# Editing a nanobody against a putative pterin-4-alpha-carbinolamine dehydratase

The target was a putative pterin-4-alpha-carbinolamine dehydratase from Pseudomonadota.

Target sequence: MDLILKTCEPCKGDISPLTRAEAQNYINKTPMWTLSEGSNRIRREFKFVDYISALKFVNHVGNLSEAEGHHPEITFGWGYVNIEIFTHKINGLHENDFILASKINKVYS

Starting nanobody, numbered sequentially rather than by an antibody scheme: QVQLQESGGGLVQPGGSLRLSCAASGSIENAYLMGWYRQPPGKQREWVATINFLGKTKYADSVKGRFAISRDNAKNTVYLQMNDLKPEDTAVYYCNAKWAVSESWGQGTQVTVSS

Co-folded model of the target and the binder:
Amino acid sequence: MDLILKTCEPCKGDISPLTRAEAQNYINKTPMWTLSEGSNRIRREFKFVDYISALKFVNHVGNLSEAEGHHPEITFGWGYVNIEIFTHKINGLHENDFILASKINKVYS
Amino acid sequence: QVQLQESGGGLVQPGGSLRLSCAASGSIENAYLMGWYRQPPGKQREWVATINFLGKTKYADSVKGRFAISRDNAKNTVYLQMNDLKPEDTAVYYCNAKWAVSESWGQGTQVTVSS
């Protein structure tokens, strides 16, 4: 049940994205992440004191994402990292998105 | 697979000091968290101190002010400086490192604080 204990599984392209209600239930398990307006993306901004700290975080998230086989969109600059997650095969949200979000939170904490 | 090896344990009198070392067989740069845990006789393993990838340290209340964790990435080594040791600090001390999807533990080093 704890998302941090799960691993991302390959997503079958024939499944429907999570509904708004389902996504809201998942987002409650991933503090500081927000649902997009269409409930088809999740996003979080992470704060840092400088560019090098943000870059280090980006590299850790990159290693995590590659190991999970599930990849976010990352934008960063001086003092910040913005991360957006969704599942491309279904153009929406899947449990994998929240599993990755929970693990990204652990890297930051 | 990165292997961890602790050293520096031993017998010391109350009030004494020890410095534990945890040498990694490979780079610790990609480890987001490193730490020390201990298992007192007949008790469960408990958290002692951690240091994250930004160098931020955290300590258990029981050791705060007496213990200091540090890391030397060039040497792939994490240290625990233990000062003002007390009999209740007697335990096997384990080094731990966390990567994105894996975790390593050392074999442990015995610290005994006794008069």
């Amino acid at each position: 049940m704890d998302l941090i204990l799960k691993t991302c599984e390959p997503c079958k392209g024939d499944i429907s994205p999570l509904t708004r209600a389902e996504a809201q239930n998942y987002i409650n398990k991933t503090p500081m992440w927000t649902l997009s307006e269409g409930s088809n993306r999740i996003r979080r901004e992470f704060k840092f004191v400088d560019y090098i700290s943000a870059l280090k975080f980006v590299n850790h998230v990159g290693n995590l994402s590659e190991a999970e086989g599930h990849h976010p969109e990352i934008t960063f600059g001086w003092g910040y990292v913005n991360i957006e997650i969704f599942t491309h095969k279904i153009n929406g949200l899947h449990e994998n998105d929240f599993i990755l979000a929970s693990k990204i939170n652990k890297v930051y904490s | 697979q990165v292997q961890l090896q602790e050293s520096g344990g031993g017998l010391v009198q109350p009030g004494g000091s020890l410095r534990l070392s945890c040498a990694a067989s490979g780079s610790i740069e990609n480890a987001y968290l490193m730490g020390w845990y201990r298992q007192p006789p007949g008790k469960q393993r408990e958290w002692v101190a951690t240091i994250n990838f930004l160098g931020k340290t955290k300590y258990a209340d029981s050791v705060k002010g007496r213990f200091a964790i540090s890391r030397d990435n060039a040497k792939n080594t994490v240290y625990l400086q233990m000062n003002d040791l007390k009999p209740e600090d007697t335990a096997v001390y384990y080094c731990n490192a966390k990567w994105a999807v894996s975790e390593s533990w050392g074999q442990g080093t015995q610290v005994t604080v006794s008069s």

Every structure and binding effect described here was computed, not measured.

## Variant 1: Met34Leu/Val101Thr

No effect on affinity was expected from Met34Leu/Val101Thr, so the starting nanobody remained the baseline, the best design so far. Binder position 34, in CDR1, made no lasting contact with the target as either residue. In CDR3, Thr101 rested against target Ala67 just as valine had, probably because the two have similar branched shapes.

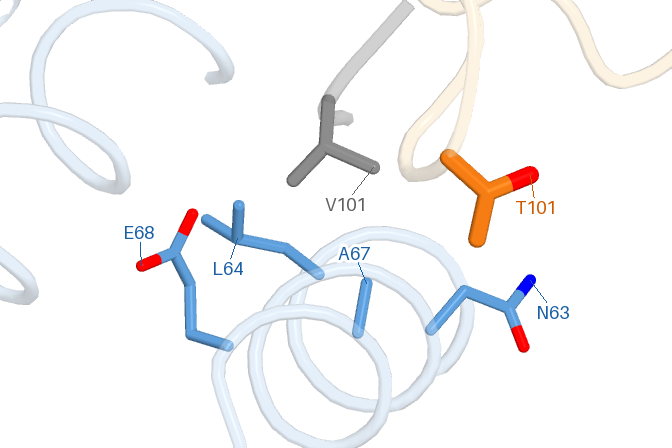
Val101Thr near target Asn63, Leu64, Ala67 and Glu68, with the old side chain gray, the new one orange and target residues blue. In every panel, a dashed line is a polar contact in that particular model; the text counts only contacts that most of the models share.

## Variant 2: Asn30His/Leu54Pro

Under Asn30His/Leu54Pro, the interface was predicted to weaken, and the pair was dropped. Binder Asn30 in CDR1 had grazed target His60 and Asn63, while Leu54 in CDR2 had lain against target Phe48 and Ser53. The variant could not be placed reliably on the target. Proline may have removed hydrophobic contact or distorted the loop, but neither edit was tested alone.

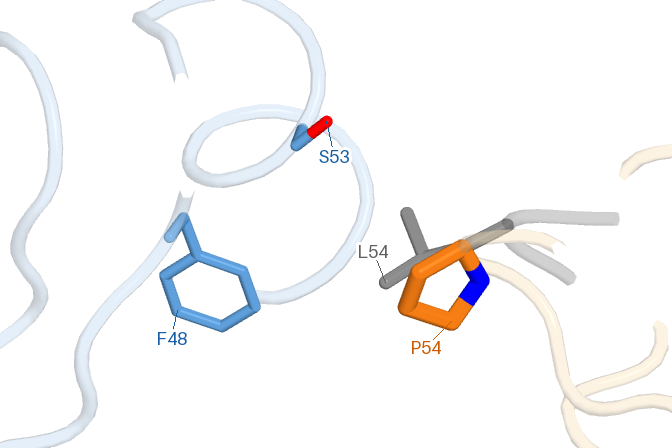
Leu54Pro beside target Phe48 and Ser53.

## Variant 3: Met34Leu

Carrying Met34Leu alone, the modelled complex appeared about as stable as the baseline, which was retained. Neither side chain steadily engaged the target, which may explain why exchanging one hydrophobic residue for another mattered so little.

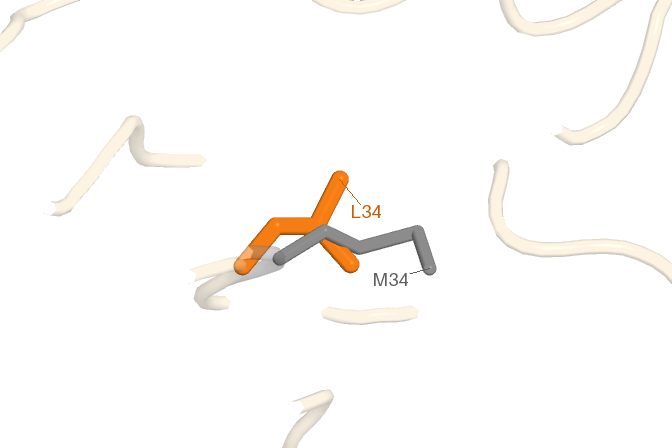
Met34Leu, with no target residue near enough to be drawn.

## Variant 4: Glu29Val/Tyr32Leu

The binder was changed by Glu29Val/Tyr32Leu, and predicted binding suffered, so neither edit was kept. In CDR1, Glu29 had only brushed target His60, whereas Tyr32 had nestled against target His60, Lys106 and Val107. No dependable pose emerged for the variant. Losing the broad aromatic ring was a plausible cause, although the edit at 29 could have contributed.

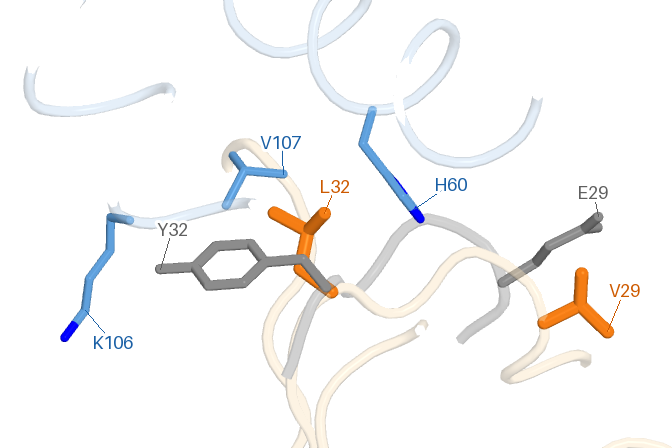
Tyr32Leu and Glu29Val with target His60, Lys106 and Val107.

## Variant 5: Phe53Arg

The binder with Phe53Arg was predicted to underperform the baseline and was set aside. Phe53, in CDR2, had sat among target Lys56, Phe57, His60 and Val107; with arginine, the binding mode became uncertain. A flexible, positive side chain probably suited this patch poorly, given its rings, nonpolar surface and positively charged lysine.

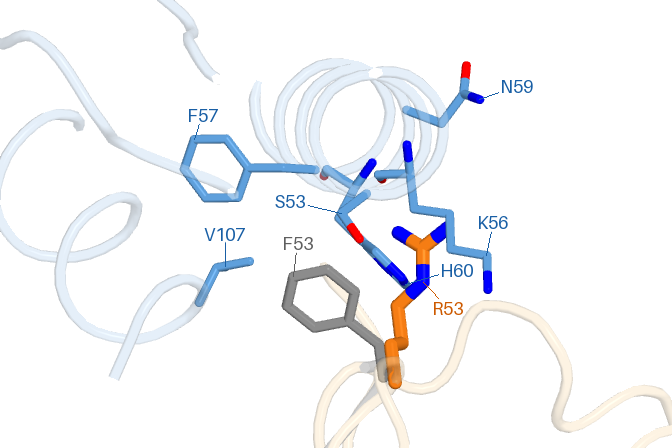
Phe53Arg, overlaid on the baseline pose, among target Lys56, Phe57, His60 and Val107.

## Variant 6: Tyr32Arg/Leu54Val

The expected effect of Tyr32Arg/Leu54Val on affinity was detrimental, and the baseline stood. The edits removed the ring facing target His60, Lys106 and Val107 and shortened the side chain facing target Phe48 and Ser53. The new contacts could not be established. Repulsion from target Lys106, valine's shorter reach, or both might have been responsible.

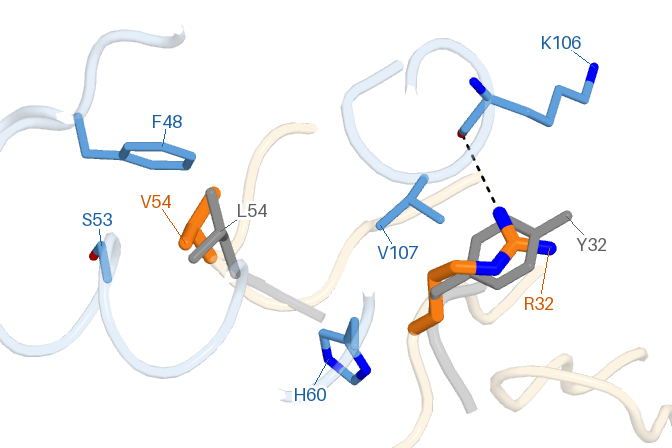
Tyr32Arg and Leu54Val with target Phe48, Ser53, His60, Lys106 and Val107.

## Variant 7: Asn30Leu

Under Asn30Leu, the interface was predicted to become stronger, and this variant became the baseline. Where asparagine had only skimmed target His60 and Asn63, leucine settled against both. The two side chains are similar in size, so the gain likely came from a nonpolar surface fitting more closely against the target helix. Even polar target residues can offer surface for packing.

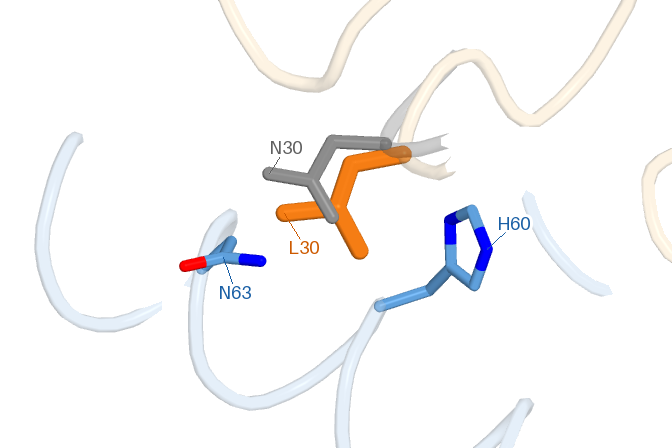
Asn30Leu beside target His60 and Asn63.

## Variant 8: Val101Ile

With Val101Ile, the computed complex looked about as stable as the baseline, and valine stayed. Isoleucine met target Ala67 as valine had, and its extra carbon apparently found nothing useful to add.

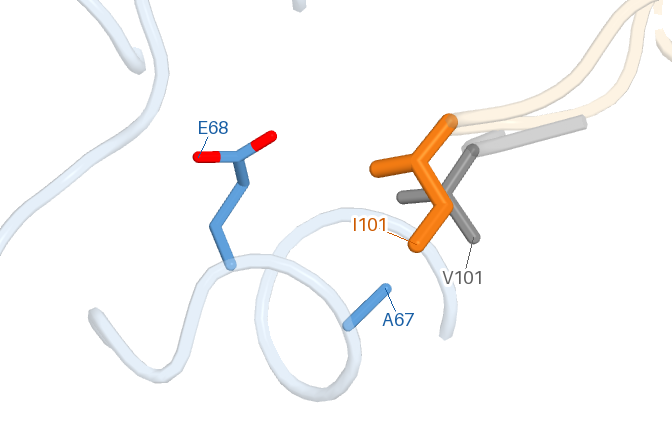
Val101Ile beside target Ala67 and Glu68.

## Variant 9: Phe53His

Phe53His was introduced, and a large impairment of predicted binding followed, so phenylalanine stayed. Its ring had contacted target Lys56, Phe57, His60 and Val107, but the histidine variant had no trustworthy placement. Histidine is aromatic too, though smaller and more polar, suggesting that this site needed a sizeable hydrophobic ring.

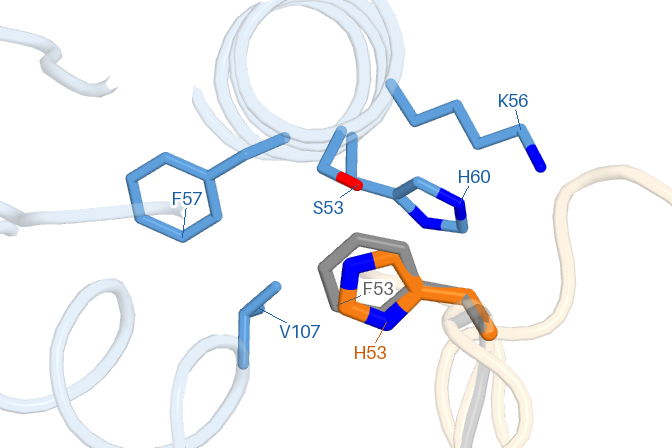
Phe53His, overlaid on the baseline pose, among target Lys56, Phe57, His60 and Val107.

## Variant 10: Tyr32Gln/Leu54Tyr

The binder with Tyr32Gln/Leu54Tyr was predicted to fall far short of the baseline and was discarded. In that baseline, binder Tyr32 lay against target His60, Lys106 and Val107, and binder Leu54 reached target Lys56 as well as Phe48 and Ser53. The variant's pose was unresolved. Glutamine may have been a poor substitute for a ring, or tyrosine too bulky at 54.

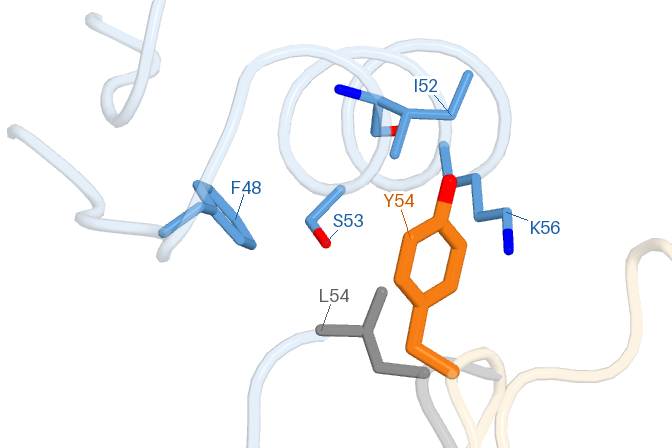
Leu54Tyr, overlaid on the baseline pose, near target Phe48, Ile52, Ser53 and Lys56.

## Variant 11: Leu30Phe

Leu30Phe had essentially no expected effect on affinity, so leucine was retained. Phenylalanine kept the contacts with target His60 and Asn63 and extended to Asn59, but binder Tyr32 lost its contact with target His60. The gain and loss may have cancelled, a reason to inspect the neighbors of any enlarged side chain.

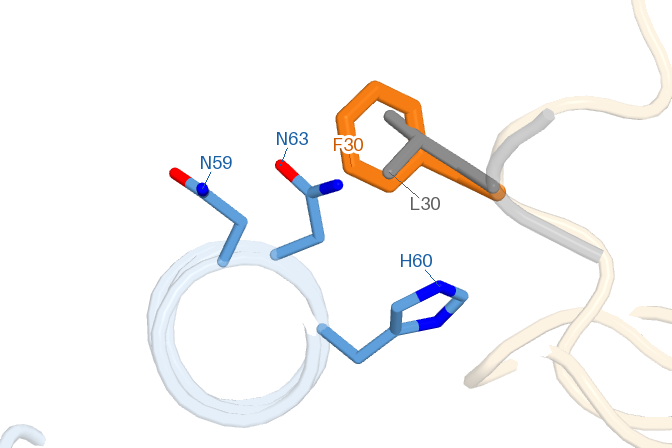
Leu30Phe beside target Asn59, His60 and Asn63.

## Variant 12: Leu30Phe/Tyr32Ile

Under Leu30Phe/Tyr32Ile, the modelled interface became far weaker, and the baseline was unchanged. The replaced residues had together covered target His60, Asn63, Lys106 and Val107, and no reliable arrangement was found without them. Because Leu30Phe alone had been neutral, the loss of the ring at binder position 32 was the likelier cause.

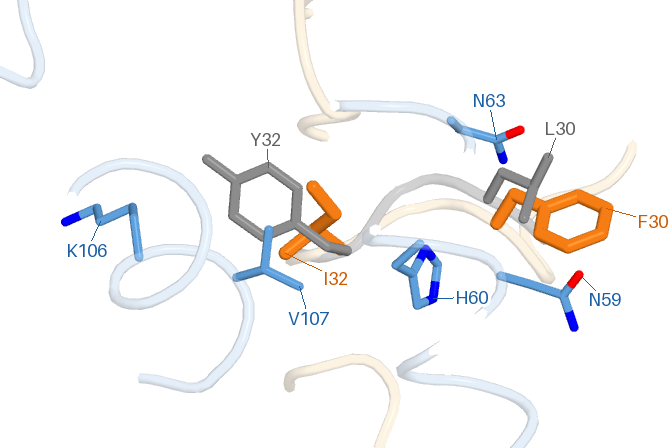
Tyr32Ile and Leu30Phe with target Asn59, His60, Asn63, Lys106 and Val107.

## Variant 13: Ala31Met/Tyr32Trp

Carrying Ala31Met/Tyr32Trp, the predicted complex appeared far more stable than the baseline, and both edits were carried forward. Binder Met31, like alanine before it, only grazed target His60. Binder Trp32 kept tyrosine's partners, target His60, Lys106 and Val107. Elsewhere, binder Ala100 shifted from target Leu64 to Asn63, and binder Leu54 lost touch with target Lys56.

Tryptophan's larger ring system may have covered the same patch more fully. However, the contacts alone did not explain so large a gain, and neither edit could be credited separately.

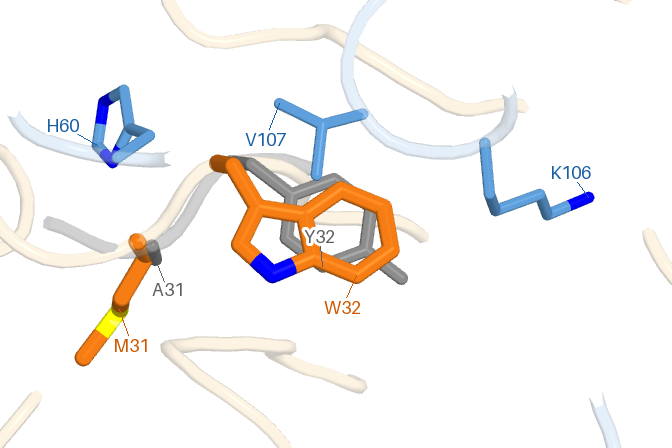
Tyr32Trp and Ala31Met with target His60, Lys106 and Val107.

## Variant 14: Phe53Tyr/Val101Asn

The binder was changed by Phe53Tyr/Val101Asn, and predicted binding was enhanced, making this the new baseline. Binder Tyr53 preserved the ring's contacts with target Lys56, Phe57, His60 and Val107, and binder Leu54 regained target Lys56. Binder Val101 had by now been touching target Glu68 as well as Ala67; asparagine kept both and added a hydrogen bond to Glu68. An amide donor suits a carboxylate, making this bond a plausible contributor, though the edits came together.

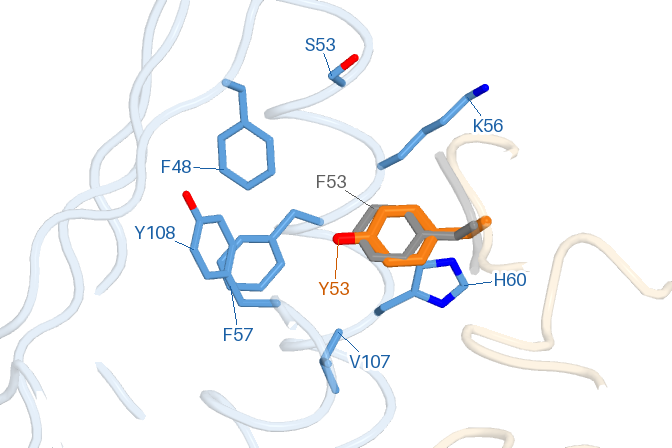
Phe53Tyr among target Lys56, Phe57, His60, Val107 and Tyr108.

## Variant 15: Trp32Ile

The binder with Trp32Ile was predicted to trail the baseline by a wide margin, so tryptophan stayed. Isoleucine still touched target His60 and Val107 but no longer reached Lys106. A new hydrogen bond from binder Tyr53 to the backbone of target Val107 did not make up the difference. This single edit suggested that position 32 needed the breadth of an aromatic ring, beyond mere hydrophobicity.

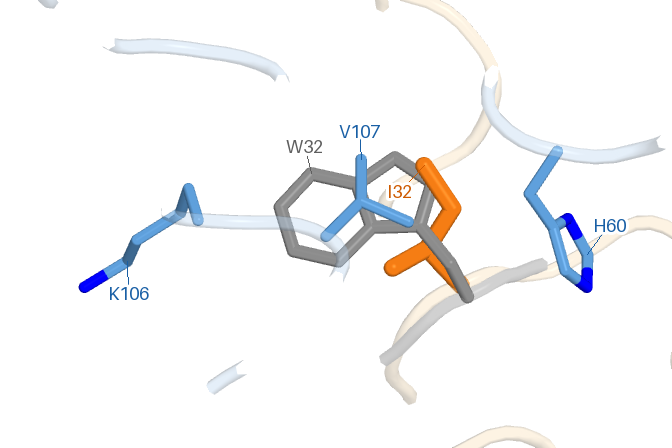
Trp32Ile beside target His60, Lys106 and Val107.

## Variant 16: Tyr53Phe/Asn101His

No net effect on affinity was expected from Tyr53Phe/Asn101His, and the baseline was kept. Binder Phe53 made the same contacts as tyrosine, although binder Leu54 again lost target Lys56. Binder His101 lay against target Ala67 and Glu68 and preserved the hydrogen bond to the latter. The tie hinted that this bond mattered more in variant 14 than the tyrosine hydroxyl did.

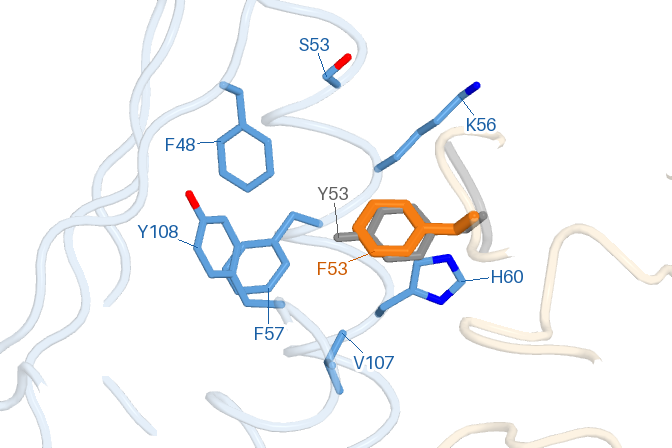
Tyr53Phe among target Lys56, Phe57, His60, Val107 and Tyr108.

## The best design and what the target favored

Variant 14 was the best overall, with far better predicted binding than the starting nanobody. It carried Asn30Leu/Ala31Met/Tyr32Trp/Phe53Tyr/Val101Asn, and its interface was modelled with confidence.

Final sequence: QVQLQESGGGLVQPGGSLRLSCAASGSIELMWLMGWYRQPPGKQREWVATINYLGKTKYADSVKGRFAISRDNAKNTVYLQMNDLKPEDTAVYYCNAKWANSESWGQGTQVTVSS

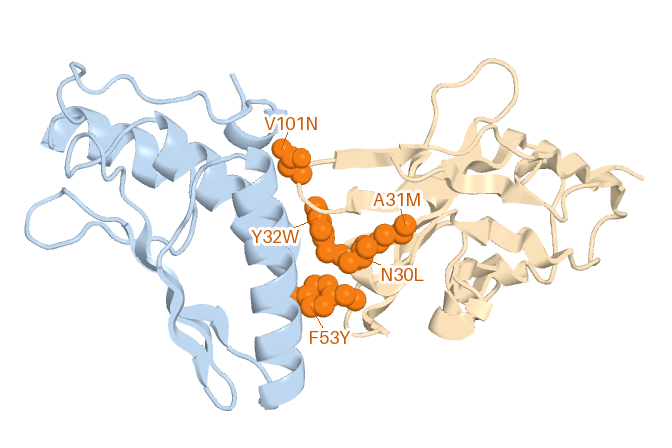
The whole final complex, with the target pale blue, the binder pale orange and side chains that differ from the start as orange spheres.

The predictions favored an interface built on aromatic side chains at binder positions 32 and 53, both meeting target His60 and Val107 on a largely helical surface. Position 32 did best with tryptophan, introduced alongside Met31, while position 53 accepted phenylalanine or tyrosine.

Around this core, the predictions favored leucine or phenylalanine at binder position 30, although Leu30 was not among the final model's steady contacts. They also pointed to a hydrogen-bonding residue at 101, such as asparagine or histidine, facing target Glu68, with neighboring binder Ala100 resting on target Asn63. Keeping binder Leu54 against target Phe48, Ser53 and Lys56 seemed prudent, though it was only ever replaced together with another edit.

They argued against nonaromatic residues at binder position 32 and against arginine or histidine at 53, and offered no gain from conservative swaps of the binder's Met34 or Val101.